Scientist: The target is a metal-binding protein from Alphaproteobacteria.

Target sequence: MIRTTLAAFLSLATPALAAEPVTIWRSPGCGCCDAYADYLKNEGFDVTVIDDRNFDRRSVEMGVPERGIGCHLAMIDGYVVSGLVPSDIIERLLEERPDITGITLPGMPANAPGMAPQKTGSLRTYSFGPDGVEVYADE

Starting binder sequence: NEEEQLEKARAILRPRARRLLDRAKDRLSRSTNPKKRAKLQEYIKLIKALQKKINQPDATIAELQKINAKIRQLMRKIWAL

The two are predicted to dock like this:
């Protein structure tokens, strides 16, 4: 009788929750980038920082508009995230999983995380991808 | 080791709930629509209750997983407002 075989799988159920991995490329010695990496760690992300003096070229190669490049580049679950994007906007991105390449917060606004301990006021983040650039969040 | 798993889960959930609370409060502060304001006030109460449950010393992994699902549901509702 052939029965049952099988299926003996490991169901290593994923543990209840796991911190989302984030890889950040930035210039060595970037102080706001270090503060932003710490901010994301305190927000529950699993952050790896990679020194890359050419992160701006990497950003363009990954599709960030040249006029929208931020002070560092991140990759989070297949999305490109450029600049000092607040963690709640990242969480929105990962929950909605829109059909875009990524999002960017251009420059280094003084009210962004990394420049301040937490976001204050409003910040404008843009989406980019094959369908162009649009405002993603203004909050 | 269950204690380690529980603290890893809390390390994810505490900031997630705080971000959701901050977003709800920010949207409330900018909304003038009475129906939206009432929903946001109710969601703020729910988020605060979830924060308390996350910090209960006797919480289980299964309870924390349910709290995460409720946070995600509330996030989608708040964003749709």

Colleague: Every structure and binding outcome here comes from computation, not from measurement.

Scientist: Take R16Y. In the binder's first helix, R16 lies against target E91 and forms a salt bridge with it. What does tyrosine do?

Colleague: It is predicted to weaken binding, and the candidate has no reliable bound position. Tyrosine lacks a positive charge, so losing the pairing with E91 is the likely cost. The starting design stays.

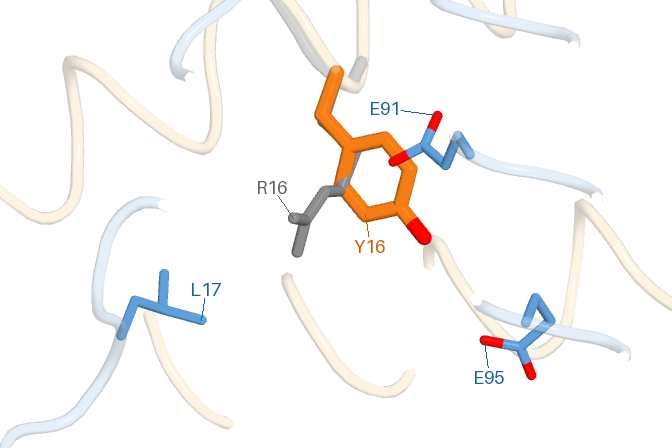
R16Y is overlaid on the earlier pose near target L17, E91 and E95, with the old side chain gray, the new one orange and target residues blue. Only one of the repeated predictions is pictured each time, with dashes for its possible hydrogen bonds; the text follows the consensus of the predictions, so the two can differ.

Scientist: What about R19Y+M75K+R76Q? Binder R19 forms salt bridges with target E43 and E91, hydrogen-bonds to the E43 backbone, and touches S87 and D88. In the binder's third helix, M75 rests on target E91 and E95, and R76 pairs with E95.

Colleague: Predicted affinity falls, with no dependable placement, so the edits are dropped. Tyrosine cannot bridge two acids as R19 does, but any of the three could be responsible.

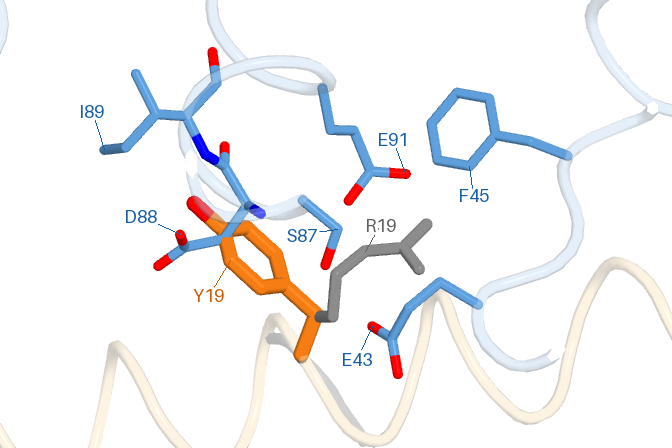
R19Y is overlaid on the earlier pose near target E43, S87, D88 and E91.

Scientist: And R16E+R30T+R72K? Binder R16 pairs with target E91, R30 grazes target S122, and R72 pairs with target E95.

Colleague: The set is predicted to diminish binding and is not kept. Its position on the target is uncertain. I suspect R16E, which would put an acid opposite an acid, whereas R72K preserves the charge.

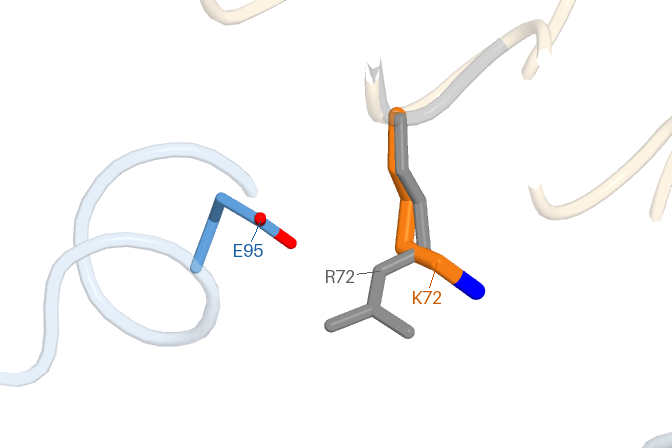
R72K is overlaid on the earlier pose beside target E95.

Scientist: How does M75F fare? That methionine lies across target E91 and E95.

Colleague: It is predicted to strengthen binding greatly, and this becomes the best design so far. F75 keeps both contacts and adds target R92, though binder R16 no longer packs against E91. Even charged side chains have nonpolar stems, and the ring probably covers these well.

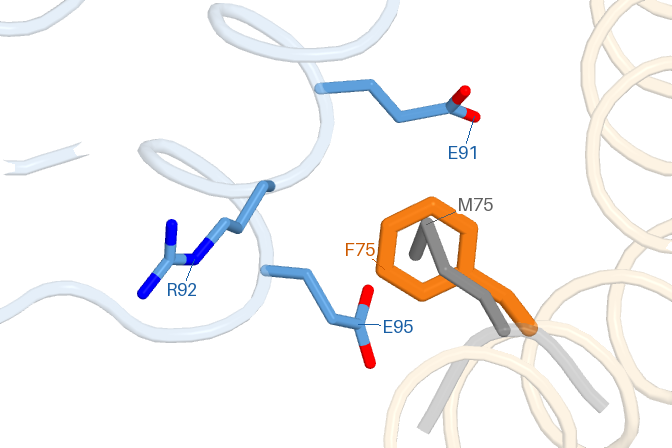
M75F is shown against target E91, R92 and E95.

Scientist: Consider A9Y+R23L+W79D. Binder A9 touches target L17, R23 pairs with target E139, and W79 now rests on target R92 and E139.

Colleague: Predicted affinity falls sharply, and no convincing complex emerges. Losing a salt bridge and swapping a broad ring for an acid near E139 could both hurt, as could crowding L17. We keep the M75F design.

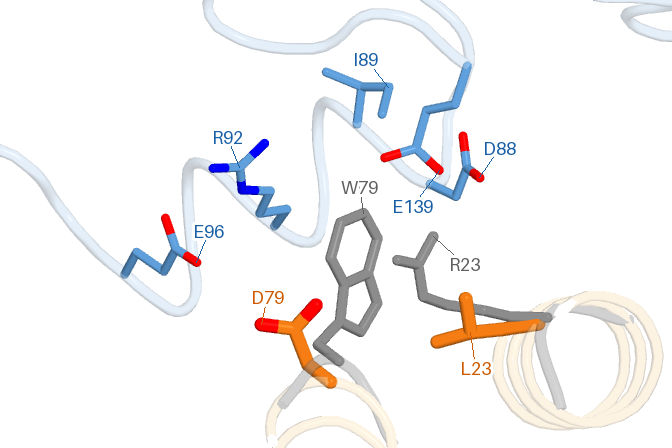
W79D and R23L are overlaid on the earlier pose near target D88, R92, E96 and E139.

Scientist: What of R72Y alone, replacing the binder arginine that pairs with target E95?

Colleague: That is predicted to be very harmful, leaving no trustworthy pose, so R72 stays. As a lone edit, it suggests that E95 needs a positive partner here, or that a ring fits poorly.

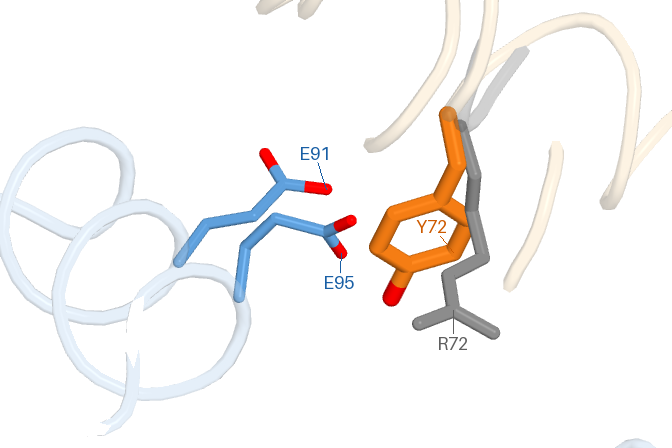
R72Y is overlaid on the earlier pose near target E91 and E95.

Scientist: Then L6I+R23K+R72K+F75I? Binder L6 has no stable target contact. R23 and R72 pair with target E139 and E95 respectively, and F75 covers target E91, R92 and E95.

Colleague: Together they are predicted to be harmless but no real gain, so they are not adopted. I6 stays off the target, K72 keeps the E95 salt bridge, and I75 holds E91 and E95 but loses R92. K23 pairs with both D88 and E139, though it nears the target's positive K119. Elsewhere, binder R16 packs on E91 again and R27 pairs with E139, while binder D26 comes close to that same acid. Gains and losses may cancel.

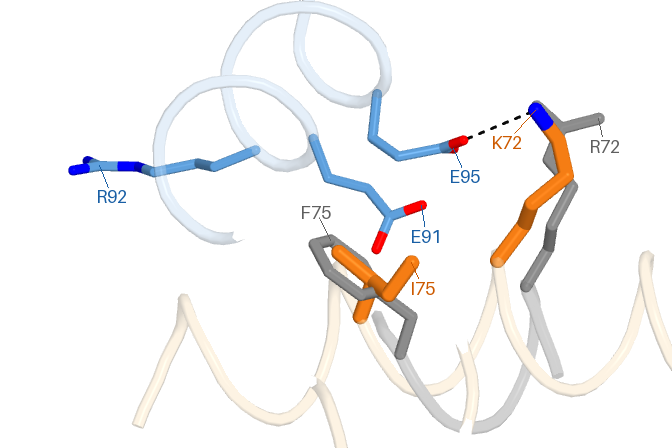
F75I and R72K are shown with target E91, R92 and E95.

Scientist: How about L13P+R23E+F75S? Binder L13 touches target L17, R23 pairs with target E139, and F75 covers target E91, R92 and E95.

Colleague: This candidate is predicted to weaken binding severely, with no credible docking, and is discarded. Each edit is suspect: proline disrupts helices, glutamate would repel E139, and serine offers little packing surface.

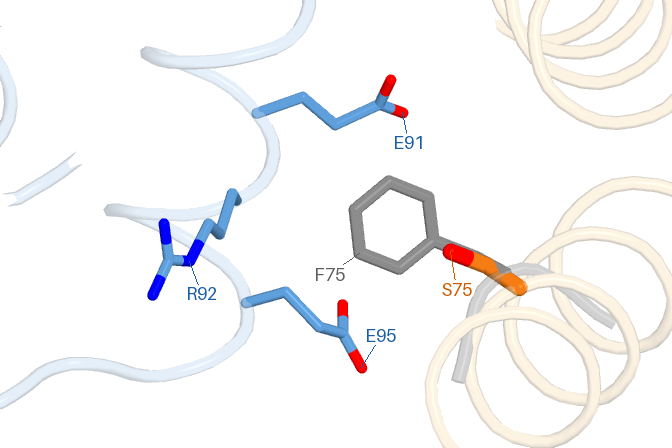
F75S is overlaid on the earlier pose near target E91, R92 and E95.

Scientist: What happens with F75R, where the binder's ring sits on target E91, R92 and E95?

Colleague: Predicted affinity falls, so F75 stays. R75 forms salt bridges with E91 and E95, but it packs only on E91. Binder R16 loses its own bridge to E91, and W79 loses contact with target E139. The new arginine may compete for acids that already have partners, while giving up nonpolar cover.

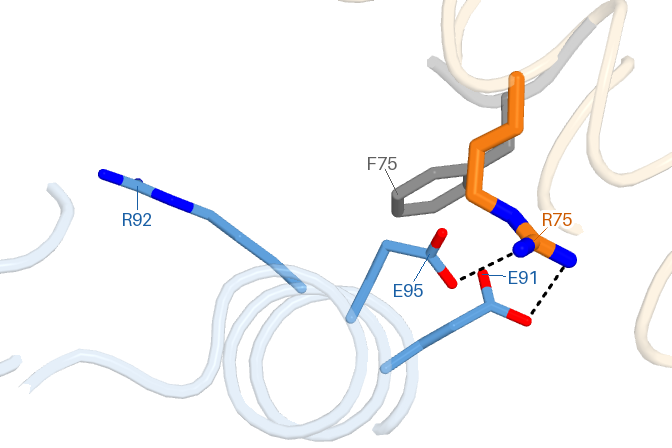
F75R is shown with target E91, R92 and E95.

Scientist: And R23K+T32S+F75I? Binder R23 pairs with target E139, T32 sits in a loop without lasting target contact, and F75 lies on target E91, R92 and E95.

Colleague: These are predicted to boost binding, giving a new best design so far. K23 pairs with target D88 and E139, near K119, while I75 rests on E91 and E95, and S32 stays off the target. Binder R16 regains its packing on E91, and R27 and D26 again approach E139. The extra salt bridges may help, but the earlier candidate with K23 and I75 has them too, so the contacts don't explain the difference.

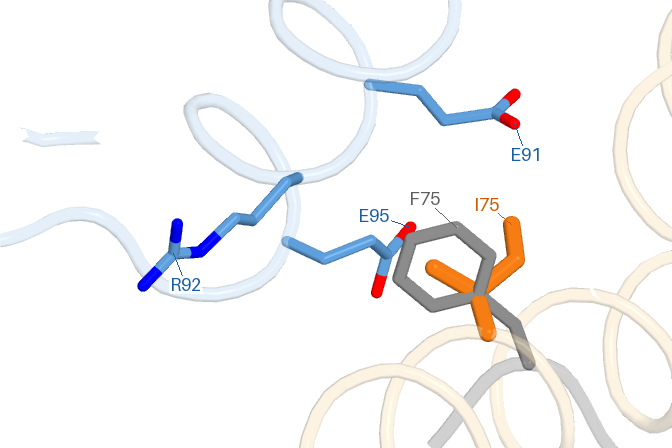
F75I is shown beside target E91, R92 and E95.

Scientist: Take R18F+R19N+L64M+Q65E. Binder R18 pairs with target E43, and R19 bridges E43 and E91. L64 brushes target L17, and Q65 hydrogen-bonds to the backbone of target P15.

Colleague: They are predicted to diminish binding greatly and are set aside. F18 has no lasting contact, and N19 only hydrogen-bonds to target E43 and S87. M64 still brushes L17, while E65 loses the backbone bond. Binder I75 slips off E91, though W79 picks up target A137. Removing both salt bridges to E43 is a plausible main cause.

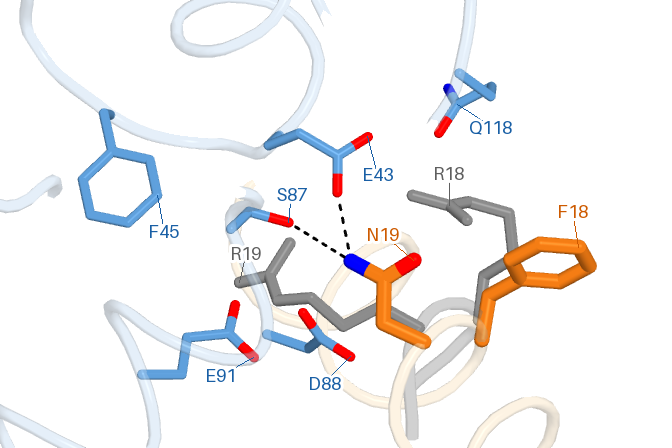
R19N and R18F are shown near target E43, S87, D88 and E91.

Scientist: What about L6I+A11K+I61N+Q65L? Binder L6 and I61 have no stable target contact, A11 grazes target G44, and Q65 bonds to the target's P15 backbone.

Colleague: Predicted affinity rises, and all four carry into the best design so far. N61 takes over the backbone hydrogen bond, while L65 nestles against target P15 and L17. Binder Q5 also gains target A16, and I6 and K11 change little. The gain probably comes from covering this nonpolar loop while keeping the bond, though no edit is isolated.

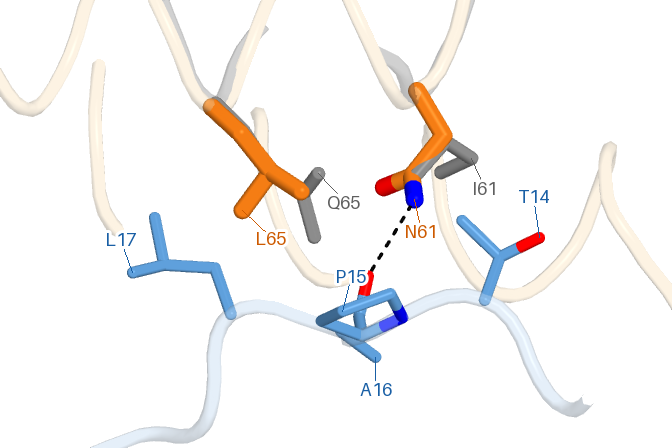
Q65L and I61N are shown along target T14, P15, A16 and L17.

Scientist: How does R19F+R30Q+N68D+R72D do? Binder R19 bridges target E43 and E91, R30 now has no steady contact, N68 touches target L17, and R72 pairs with target E95.

Colleague: It is predicted to be very harmful, with no reliable bound arrangement, so nothing is kept. Removing two salt-bridging arginines and adding two acids likely clashes with this negative surface.

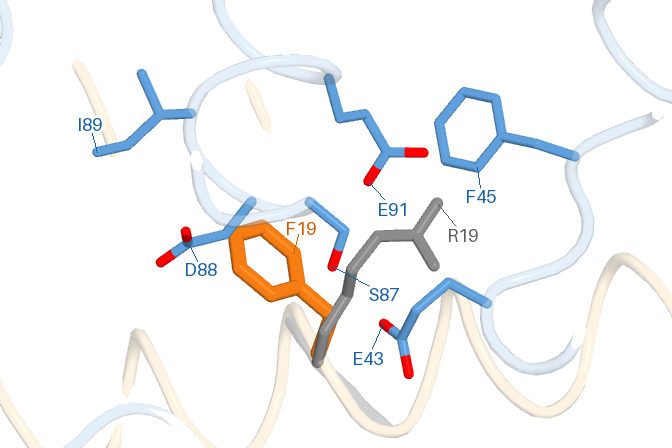
R19F is overlaid on the earlier pose near target E43, S87, D88 and E91.

Scientist: And I12Q+P15D+L65A+R72H? Binder I12 lies on target L17, A18 and A19, and binder P15 touches target E43. L65 covers target P15 and L17, and R72 pairs with target E95.

Colleague: Predicted affinity falls steeply, the placement is uncertain, and the edits are dropped. Q12 and A65 would thin the nonpolar cover on the loop, D15 would face an acid, and histidine is mostly uncharged. Their shares can't be separated.

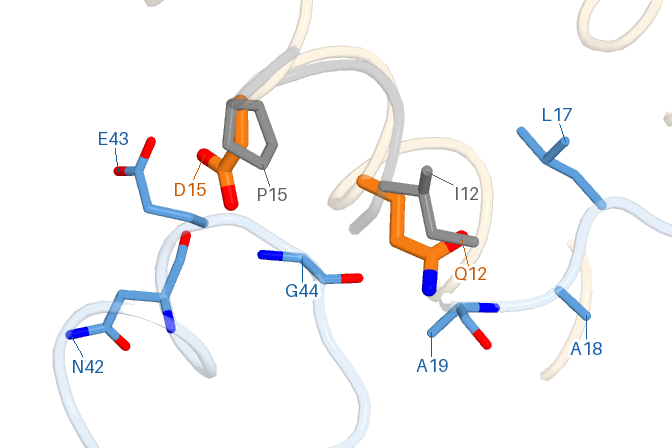
I12Q and P15D are overlaid on the earlier pose near target L17, A18, A19 and E43.

Scientist: Consider R27M+L65N+R76A+W79L. Binder R27 and R76 pair with target E139 and E95 respectively. L65 rests on target P15 and L17, and W79 spans target D88, R92 and E139.

Colleague: The combination is predicted to weaken binding markedly and is not adopted. M27 and A76 lose steady contact, L79 only skims target E96, and N65 trades packing for a bond to the target's P15 backbone. Binder K23 also loses D88. The combined loss of packing and salt bridges probably explains it.

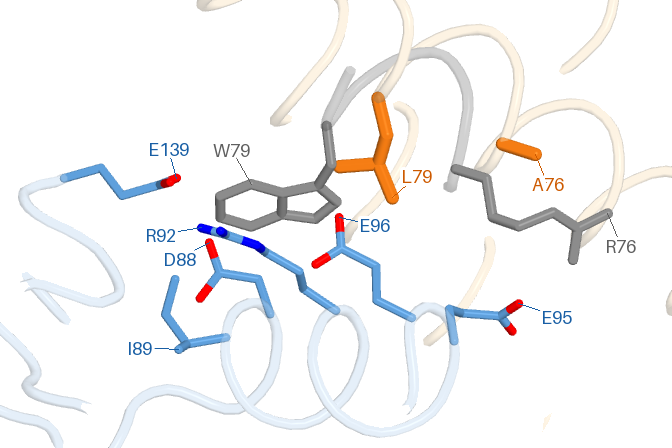
W79L and R76A are shown near target D88, R92, E95, E96 and E139.

Scientist: What of R16Y+R19N+R72E+W79D? The three binder arginines pair with target E43, E91 and E95 between them, and W79 covers target D88, R92 and E139.

Colleague: A large fall in affinity is predicted, without a dependable pose, and the best design so far stands. R16Y is predicted to be harmful even alone, and the two new acids probably add repulsion.

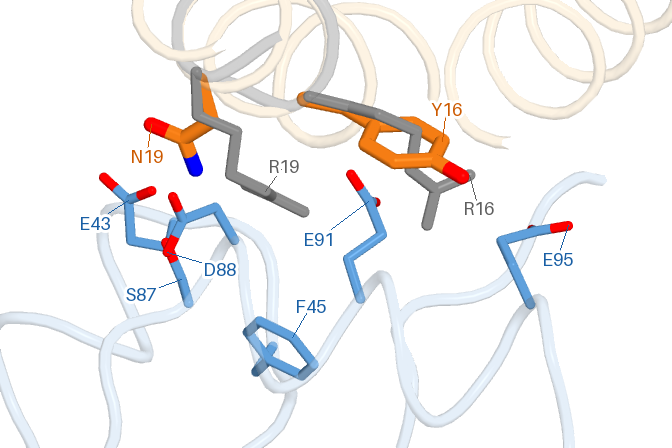
R19N and R16Y are overlaid on the earlier pose near target E43, S87, E91 and E95.

Scientist: And P15S+N68Q+I75R? Binder P15 touches target E43, N68 touches target L17, and I75 rests on target E91 and E95.

Colleague: This is predicted to diminish binding substantially, so it is left behind. S15 only brushes target N42, E43 and G44, while Q68 keeps L17. Binder R19 gains packing on E43, but Q5 loses target A16. R75 pairs with E91 and E95, and R16 again loses its hold on E91, which supports the idea that they compete.

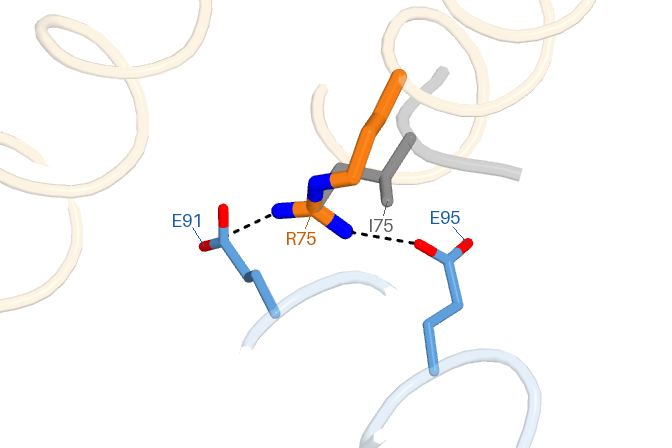
I75R is shown with target E91 and E95.

Scientist: Which design comes out best overall?

Colleague: The one carrying L6I+A11K+R23K+T32S+I61N+Q65L+M75I. Its predicted binding is far stronger than the starting design's, and its interface is modelled with confidence.

Final sequence: NEEEQIEKARKILRPRARRLLDKAKDRLSRSSNPKKRAKLQEYIKLIKALQKKINQPDATNAELLKINAKIRQLIRKIWAL

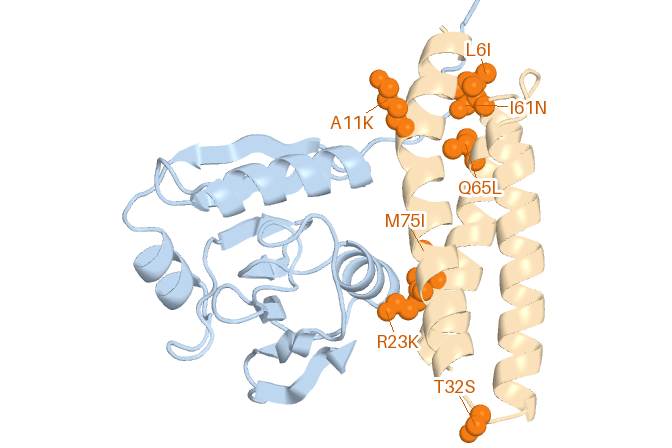
The whole final complex shows the target in pale blue and the binder in pale orange, with side chains that differ from the start as orange spheres.

Scientist: So what does this target want from a binder?

Colleague: The predictions favor positive side chains facing its acids: binder R16 for target E91, R18 and R19 for E43, R19 also for E91, R72 and R76 for E95, K23 for D88 and E139, and R27 for E139. Single edits support R16 and R72, while the rest is inferred from grouped edits and contacts.

They also favor nonpolar cover: phenylalanine or isoleucine at binder position 75 over target E91 and E95, and a broad ring like W79 over target D88, R92 and E139. On the target's loop from P15 to A19, they favor binder I12, L13 and L65, with N61 bonding to the backbone.

They disfavor acids facing the acidic patch, rings replacing the salt-bridging arginines, and smaller or more polar residues at the packing sites. They also disfavor arginine at binder position 75, where new salt bridges come at the expense of an existing one.